# Mutating an antibody Fv against a lipocalin-like protein

The binder covers a stretch of β-strands and adjoining loops on a lipocalin-like domain-containing protein from Hymenobacteraceae. This surface mixes aromatic, aliphatic, polar and charged side chains.

Target sequence: MKNLSLLCLFAVALMAAKCGSGPNFPKEVYGKTWLYSYEEDSADVRTYRPNTFDFPASRGRTGFMIKEDGTFINYAIAPTDGLEEQPGKWTAQSKNVITVELEGAPGKLHTIEVLSGTPTVLKIKRKSSEDQ

Starting Fv: VH: EVKLLESGGGLVQPGGSLKLSCAASGFIFGIYYMNWVRQAPGKGLEWIGEILDDDFTINYTPSLKDKFIISRDNAKNTLYLQMIKVRSEDTALYYCVREGHGPQPGLSWGQGTLVTVSA VL: QAVVTQESALTTSPGETVTLTCRSSTGAVTTSNYANWVQEKPDHLFTGLIGGTSNRAPGVPARFSGSLIGDKAALTITGAQTEDEAIYFCALWYGKYAVFGGGTKLTVL

Computed backbone of the complex, before any changes:
């Protein structure tokens, strides 16, 4: 019976470590395609709008999607009529900060700090590891 | 006013490497796609590549993909071009070019920096 | 790789309207090619005139306009002036890549 109790404590410790990885984002942040609305930027704060927003015409807009399961999708709306998806992963650094790594750029880390999020607007700060 | 100042050009031997810089001012650097373009002596313009405002996405002319590395440092308002294993045909003026968008259409150009690859 | 073709040289006179063209080897030029026009003056002085087919850059005189004419991109100078004597390049985007034309030398006599 003592060996079962120790095994359960190890399993709980492992589950607790995994459970501590989630950020405290508003639910509206997850599962949306957010496109860069640079016209609405202030100082070092980037403004994003959903892909349904009526953007002024341009040669593409970069963006992303953050999924609750730890998936991150970077979008390059470069030069064609479609989106180019760049898959990756995110991990929590704090309650409002994630670290992002793309599959196509291993070892290149970015941080995203979510300042606010509503159904129609997302405000962030973004920093690359190369910006040391 | 928009200013782009390239530096780091000079004489380099074939097989060598060189890193060019472009100091930007007069605009919000991090929101623009940035490009490198070159002009060999007596030739037209050749687009090398671009780096987007996500700092992840870099597009190159396919034939030049393995010759150059484009990067940017938004905290320093600086664009970079790393040249790898240069050849004599890489002798050119190298231009930093801001790609326009929104209310600021059109390309904005630096004065260029000369790279000479001596045989 | 796509080839972008321009007239090698054109001659006009002050006050005349002149149109420079930009052809793609891959087919008709569309707004999805985001045509750009660039002026080069002596000692490699480059000035962007037009972006996104028709959008004039800030400070560029109104006599410069961009359009699509038939299957080509076009730069029209309405009422050419002597200071418009220069080399004019177009650039077309093909998906993720841009290609410059060979340039048109415009002479204004």
């Amino acid at each position: 019976m003592k060996n079962l109790s120790l095994l359960c404590l190890f399993a709980v410790a492992l589950m607790a470590a995994k459970c501590g990885s989630g950020p405290n984002f508003p639910k509206e942040v997850y599962g949306k395609t957010w496109l860069y609305s640079y016209e609405e930027d202030s100082a070092d704060v980037r403004t994003y709008r959903p892909n349904t927003f009526d953007f002024p015409a341009s040669r593409g807009r970069t963006g992303f999607m953050i999924k609750e399961d730890g998936t991150f999708i970077n979008y390059a709306i470069a030069p064609t009529d479609g989106l180019e998806e760049q898959p990756g992963k995110w991990t929590a650094q704090s309650k409002n900060v994630i670290t992002v790594e793309l599959e196509g750029a291993p070892g290149k880390l970015h941080t995203i700090e979510v300042l606010s999020g509503t159904p129609t607007v997302l405000k962030i700060k973004r920093k690359s590891s190369e910006d040391q | 006013e928009v200013k782009l100042l390239e530096s780091g050009g000079g004489l380099v031997q074939p097989g060598g490497s060189l890193k060019l810089s472009c100091a930007a001012s007069g605009f919000i650097f991090g929101i623009y796609y940035m490009n490198w373009v070159r002009q060999a002596p007596g030739k037209g313009l050749e687009w090398i590549g671009e780096i987007l405002d996500d700092d992840f996405t870099i597009n190159y002319t396919p034939s030049l993909k393995d010759k150059f590395i484009i990067s940017r440092d938004n905290a320093k308002n600086t664009l970079y071009l790393q040249m790898i294993k240069v050849r004599s045909e890489d002798t050119a003026l190298y231009y930093c070019v801001r790609e326009g968008h929104g209310p600021q259409p059109g390309l904005s150009w630096g004065q260029g920096t000369l790279v000479t690859v001596s045989a | 790789q796509a080839v972008v073709t321009q007239e090698s040289a054109l001659t006009t006179s002050p006050g005349e309207t002149v149109t420079l063209t930009c052809r793609s080897s891959t087919g008709a030029v569309t707004t999805s090619n985001y045509a750009n026009w660039v002026q080069e003056k002596p000692d490699h002085l480059f000035t962007g005139l037009i972006g996104g087919t028709s959008n004039r850059a800030p400070g560029v005189p109104a006599r410069f306009s961009g359009s699509l004419i038939g299957d080509k991109a076009a730069l029209t100078i309405t009422g050419a002036q002597t200071e418009d004597e220069a080399i004019y390049f177009c650039a077309l985007w093909y998906g993720k890549y841009a290609v410059f034309g060979g340039g048109t030398k415009l002479t204004v006599l």

All structures and binding effects described here come from computation rather than measurement. Binder residues are marked HC (heavy chain) or LC (light chain), and unmarked residues belong to the target. Numbering runs sequentially along each chain and follows no antibody scheme. Each design is made from the incumbent, the best design so far, and compared with it.

1. HC D53N changes a CDR-H2 aspartate that rests against Y36 and T62, hydrogen-bonds to T62, and bonds through its backbone to R46. Against the starting design, the predicted advantage goes to the incumbent by a wide margin. The asparagine keeps the hydrogen bonds and loses only the packing against T62. So small a change hardly explains the result, though the missing negative charge near R46 may matter.

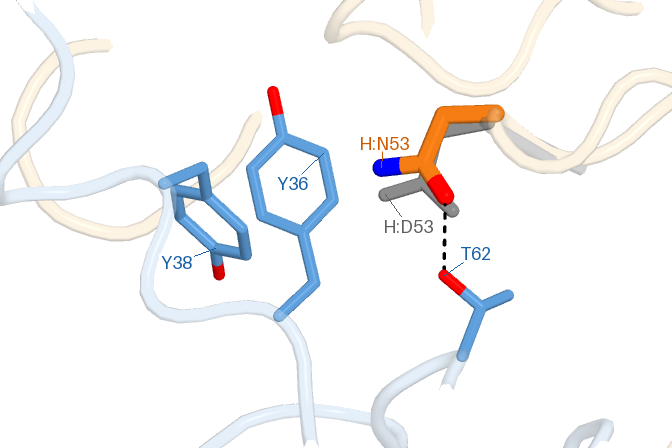
HC D53N beside Y36, Y38 and T62, with the old side chain gray, the new one orange and target residues blue. Each close-up shows one of several predicted models, with close polar atoms joined by dashes; the description keeps to bonds found in a majority of the models.

2. HC D54Q alters the next aspartate, which touches T62 and hydrogen-bonds to N74. With this mutation, predicted binding gets much worse. The variant cannot be placed reliably on the target, so its contacts offer no explanation.

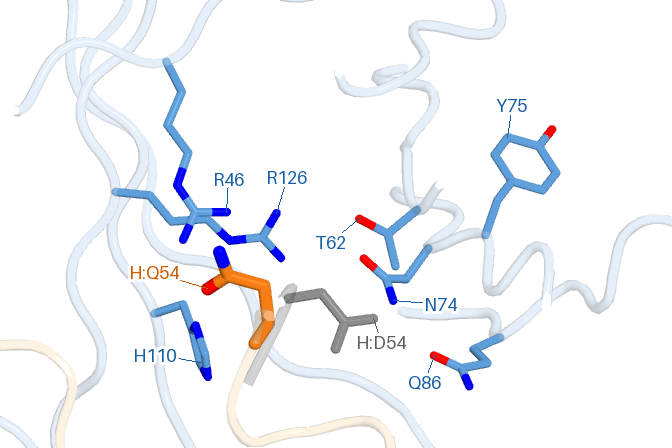
HC D54Q laid onto the incumbent's pose, near R46, T62, N74 and H110.

3. HC E50Y replaces a CDR-H2 glutamate that forms a salt bridge with R59, in a target loop. Here the mutation sharply lowers computed binding. The tyrosine only grazes R59, and a bulky neutral ring probably cannot stand in for the charge pair.

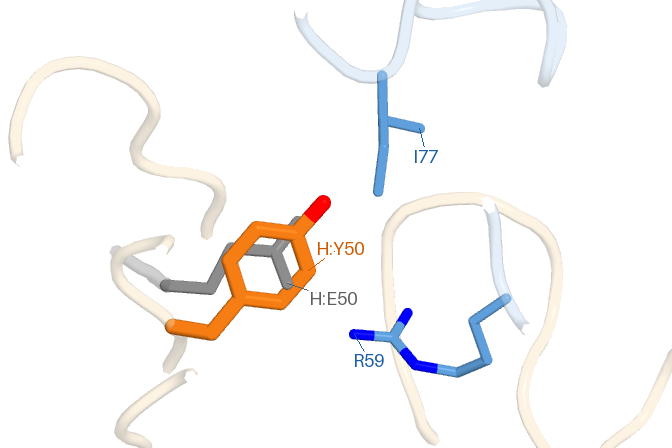
HC E50Y with R59 and I77.

4. HC H101R changes a CDR-H3 histidine lying against Y38. The variant is predicted to be better able to bind the target, and it becomes the incumbent. Arginine also lies against Y38, while LC K96 loses its contact with P79. These contacts do not account for the gain, although a cation can interact favorably with an aromatic ring.

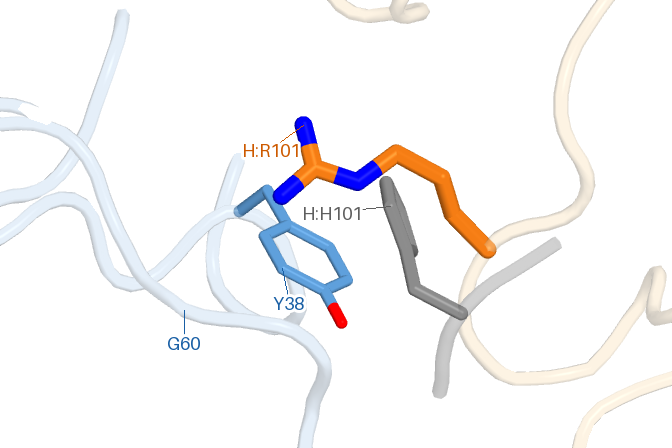
HC H101R with Y38 and G60.

5. HC I28V + HC D55Y + HC F56N spans CDR-H1 and CDR-H2. HC I28 has no lasting target contact, HC D55 touches H110, and HC F56 sits among N74, V100, L102 and H110. When you put these mutations in, modelled affinity roughly holds, and the incumbent stays. HC V28 still has no regular partner. HC Y55 spreads over R46, R126, K127 and S128 and bonds to the R126 backbone, while HC N56 touches L102 and bonds to Q86. Gains at HC 55 may offset the lost ring at HC 56, but this design cannot separate the effects.

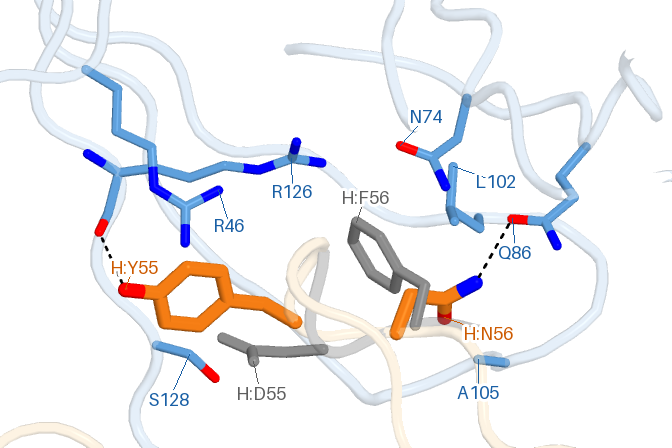
HC D55Y + HC F56N with R46, Q86, L102, R126 and S128.

6. HC F56W enlarges the ring that meets N74, V100, L102 and H110 on the strands. Against the incumbent, the predicted advantage goes to the variant, which is carried forward. Tryptophan keeps those partners, reaches F72 and K108, and hydrogen-bonds to the K108 backbone. The indole probably covers this largely hydrophobic patch more fully, and it offers an NH donor that phenylalanine lacks.

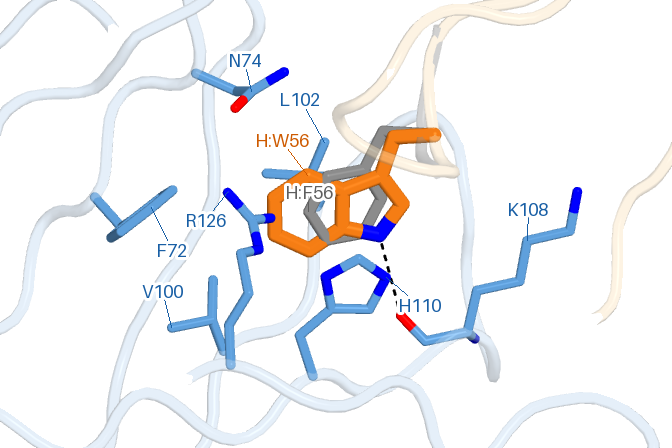
HC F56W with F72, N74, V100, L102, K108 and H110.

7. HC D53S shortens the residue that touches Y36, bonds to T62 and meets R46 through its backbone. For this design, expected binding gets far worse. Serine keeps Y36 and R46 but loses the T62 bond. Nearby, HC D54 lets go of T62 and N74, and HC W56 loses its bond to K108. Since asparagine also fares poorly, both the shape and the charge of aspartate seem to count.

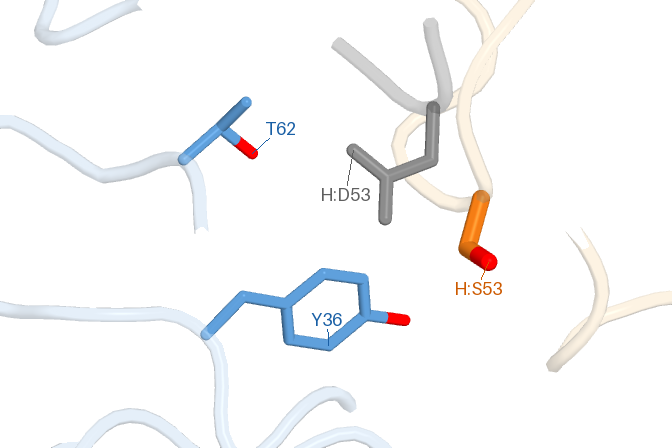
HC D53S with Y36 and T62.

8. HC D54L puts a nonpolar side chain where aspartate contacts T62 and bonds to N74. Here the mutation lowers predicted binding. Leucine lies against H110 and R126 instead. HC L52 leaves T62, and HC D53 trades its Y36 contact and backbone bond to R46 for a salt bridge with R46. The loop appears to settle less favorably without its link to N74.

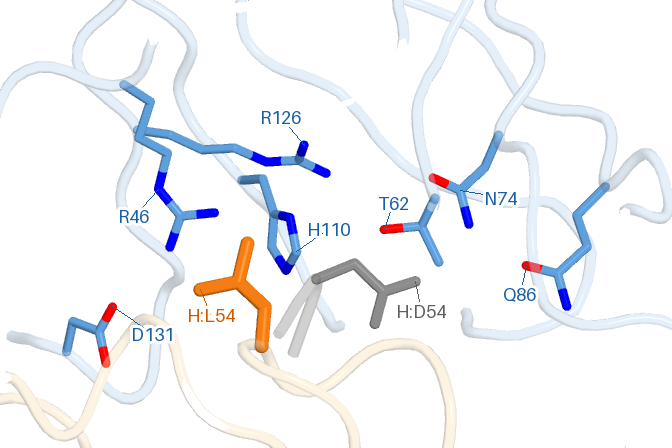
HC D54L with R46, T62, N74, H110 and R126.

9. In HC I31L + HC D54A + LC Y34D, the old HC I31 brushes Y36 and D41, and HC D54 engages T62 and N74. LC Y34 lies against S58 and R59 and bonds to the S58 backbone. The variant is expected to be far less able to bind. HC L31 meets R46, HC A54 scarcely reaches H110 and S128, and LC D34 keeps only R59. HC L52 and HC D53 change contacts as in design 8, which suggests a role for HC 54 without isolating it.

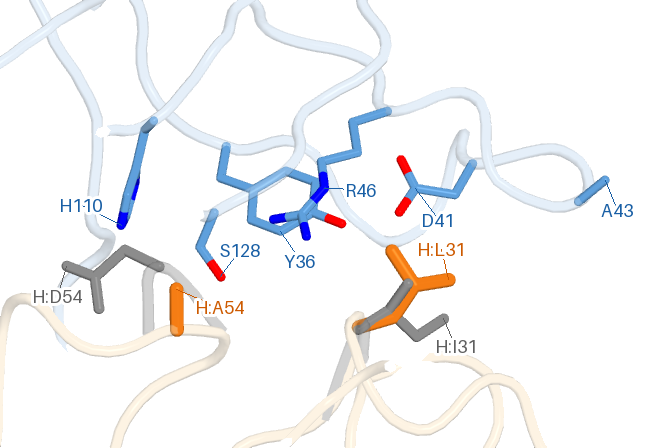
HC I31L + HC D54A with Y36, R46, H110 and S128, the old binder laid onto the new pose.

10. HC L52D + HC W56L + LC W93Y changes residues that rest on T62, the patch around V100, and R59, respectively. When you put these into the binder, computed affinity falls steeply. No dependable bound arrangement emerges, so the loss cannot be traced to any one mutation or contact.

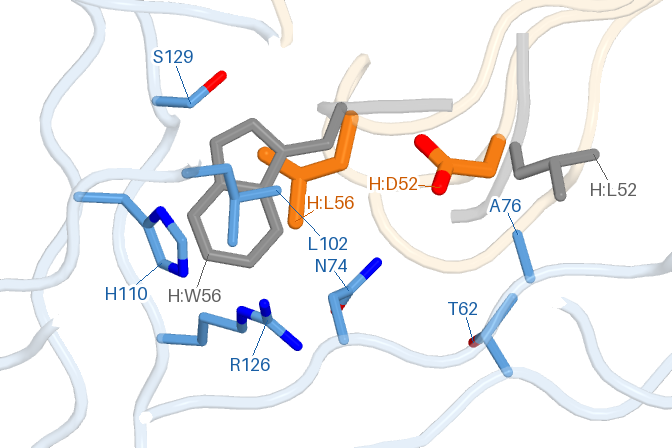
HC L52D + HC W56L with T62, N74, L102 and H110.

11. HC D54H + HC G102Y + LC Y34N replaces the aspartate at T62 and N74, a glycine that skims Y38, and the tyrosine on S58 and R59. The predicted comparison strongly favors the incumbent. HC H54 lies against H110 and R126, HC Y102 touches E39, and LC N34 retains only R59. The rearrangement at HC L52 and HC D53 recurs and may contribute, as may the lost S58 contact.

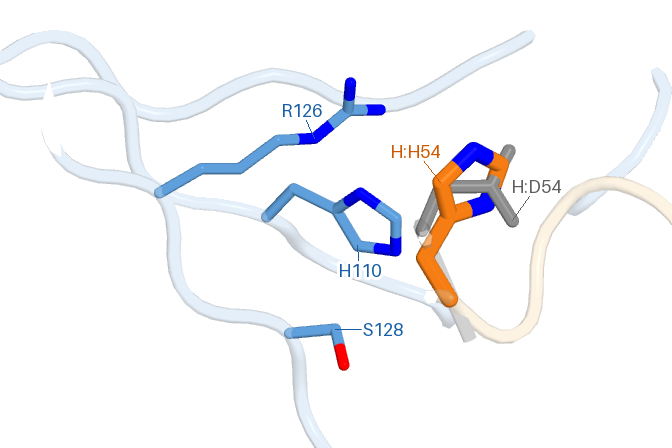
HC D54H with H110, R126 and S128, the old binder laid onto the new pose.

12. HC D54Y puts an aromatic ring in place of the aspartate that meets T62 and N74. With this change, modelled binding gets worse. Tyrosine bonds to R46 and lies against R46, H110 and R126, but HC L52 and HC D53 again give up their earlier contacts. The new contacts apparently do not repay the loss of the loop's original seating.

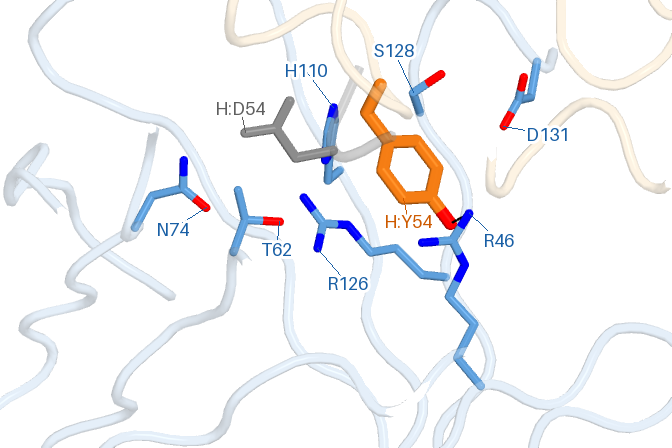
HC D54Y with R46, T62, N74, H110 and R126.

13. HC W56E swaps in a carboxylate for the indole that covers F72, N74, V100, L102, K108 and H110. Here the mutation greatly lowers predicted binding. Glutamate touches only L102, although HC D55 gains a salt bridge with R126. The likely costs are an uncovered hydrophobic patch and a charge placed beside it.

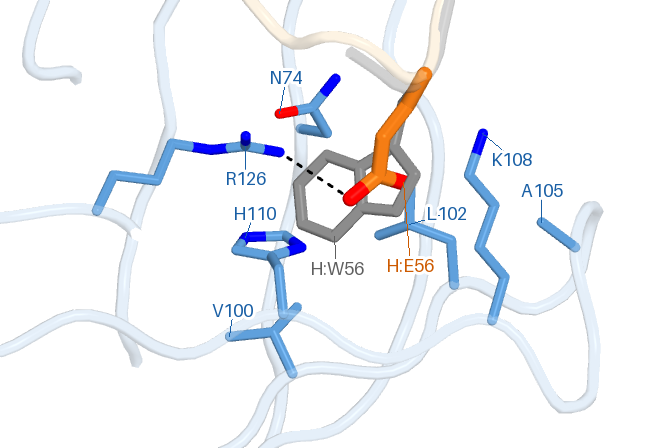
HC W56E with N74, V100, L102, K108 and H110.

14. In HC I31S + HC Y33F + HC P105E, the old HC I31 lightly touches Y36 and D41. HC Y33 rests on R59 and bonds to the G60 backbone, and HC P105 has no persistent contact. The variant is predicted to be better able to bind, and it becomes the incumbent. HC S31 settles against Y36, and HC F33 gives up the G60 bond while contacting R59, T62 and I77. HC E105 finds no steady partner, and HC W56 gains a hydrogen bond to H110. Losing the hydroxyl may let the HC 33 ring fit more closely, but no single mutation can take the credit.

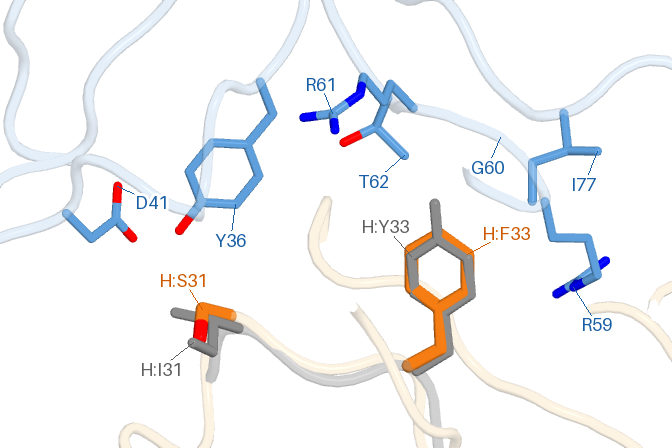
HC I31S + HC Y33F with Y36, R59, G60, T62 and I77.

Design 14 is the best overall. It carries HC I31S + HC Y33F + HC F56W + HC H101R + HC P105E, has a confidently modelled interface, and is predicted to bind far better than the start.

Final Fv: VH: EVKLLESGGGLVQPGGSLKLSCAASGFIFGSYFMNWVRQAPGKGLEWIGEILDDDWTINYTPSLKDKFIISRDNAKNTLYLQMIKVRSEDTALYYCVREGRGPQEGLSWGQGTLVTVSA VL: QAVVTQESALTTSPGETVTLTCRSSTGAVTTSNYANWVQEKPDHLFTGLIGGTSNRAPGVPARFSGSLIGDKAALTITGAQTEDEAIYFCALWYGKYAVFGGGTKLTVL

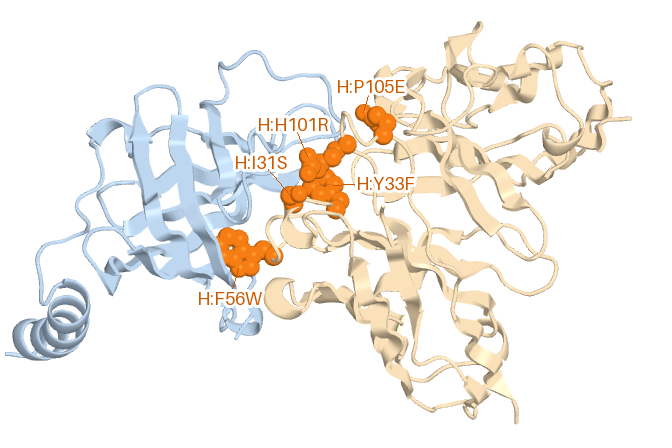
The whole final complex, with the target pale blue, the binder pale orange and side chains that differ from the start as orange spheres.

The predictions favor an interface built around CDR-H2. HC 53 and HC 54 do best as aspartates, bonded to T62 and N74 respectively. HC 56 does best as a large aromatic with a hydrogen-bond donor, covering the patch formed by F72, V100, L102 and H110.

Around R59, the favored design pairs the acids HC E50 and HC E99 with the arginine and sets the rings of HC F33, LC Y34 and LC W93 against it, though only HC 50 is tested alone. Arginine is preferred to histidine at HC 101, beside Y38, while HC S31, HC F33 and HC E105 are supported only as a set.

The predictions argue against replacing HC D53 or HC D54, breaking the HC E50 salt bridge, or putting an acid at HC 56. They also discourage chasing new contacts that pull CDR-H2 away from Y36, T62 and N74.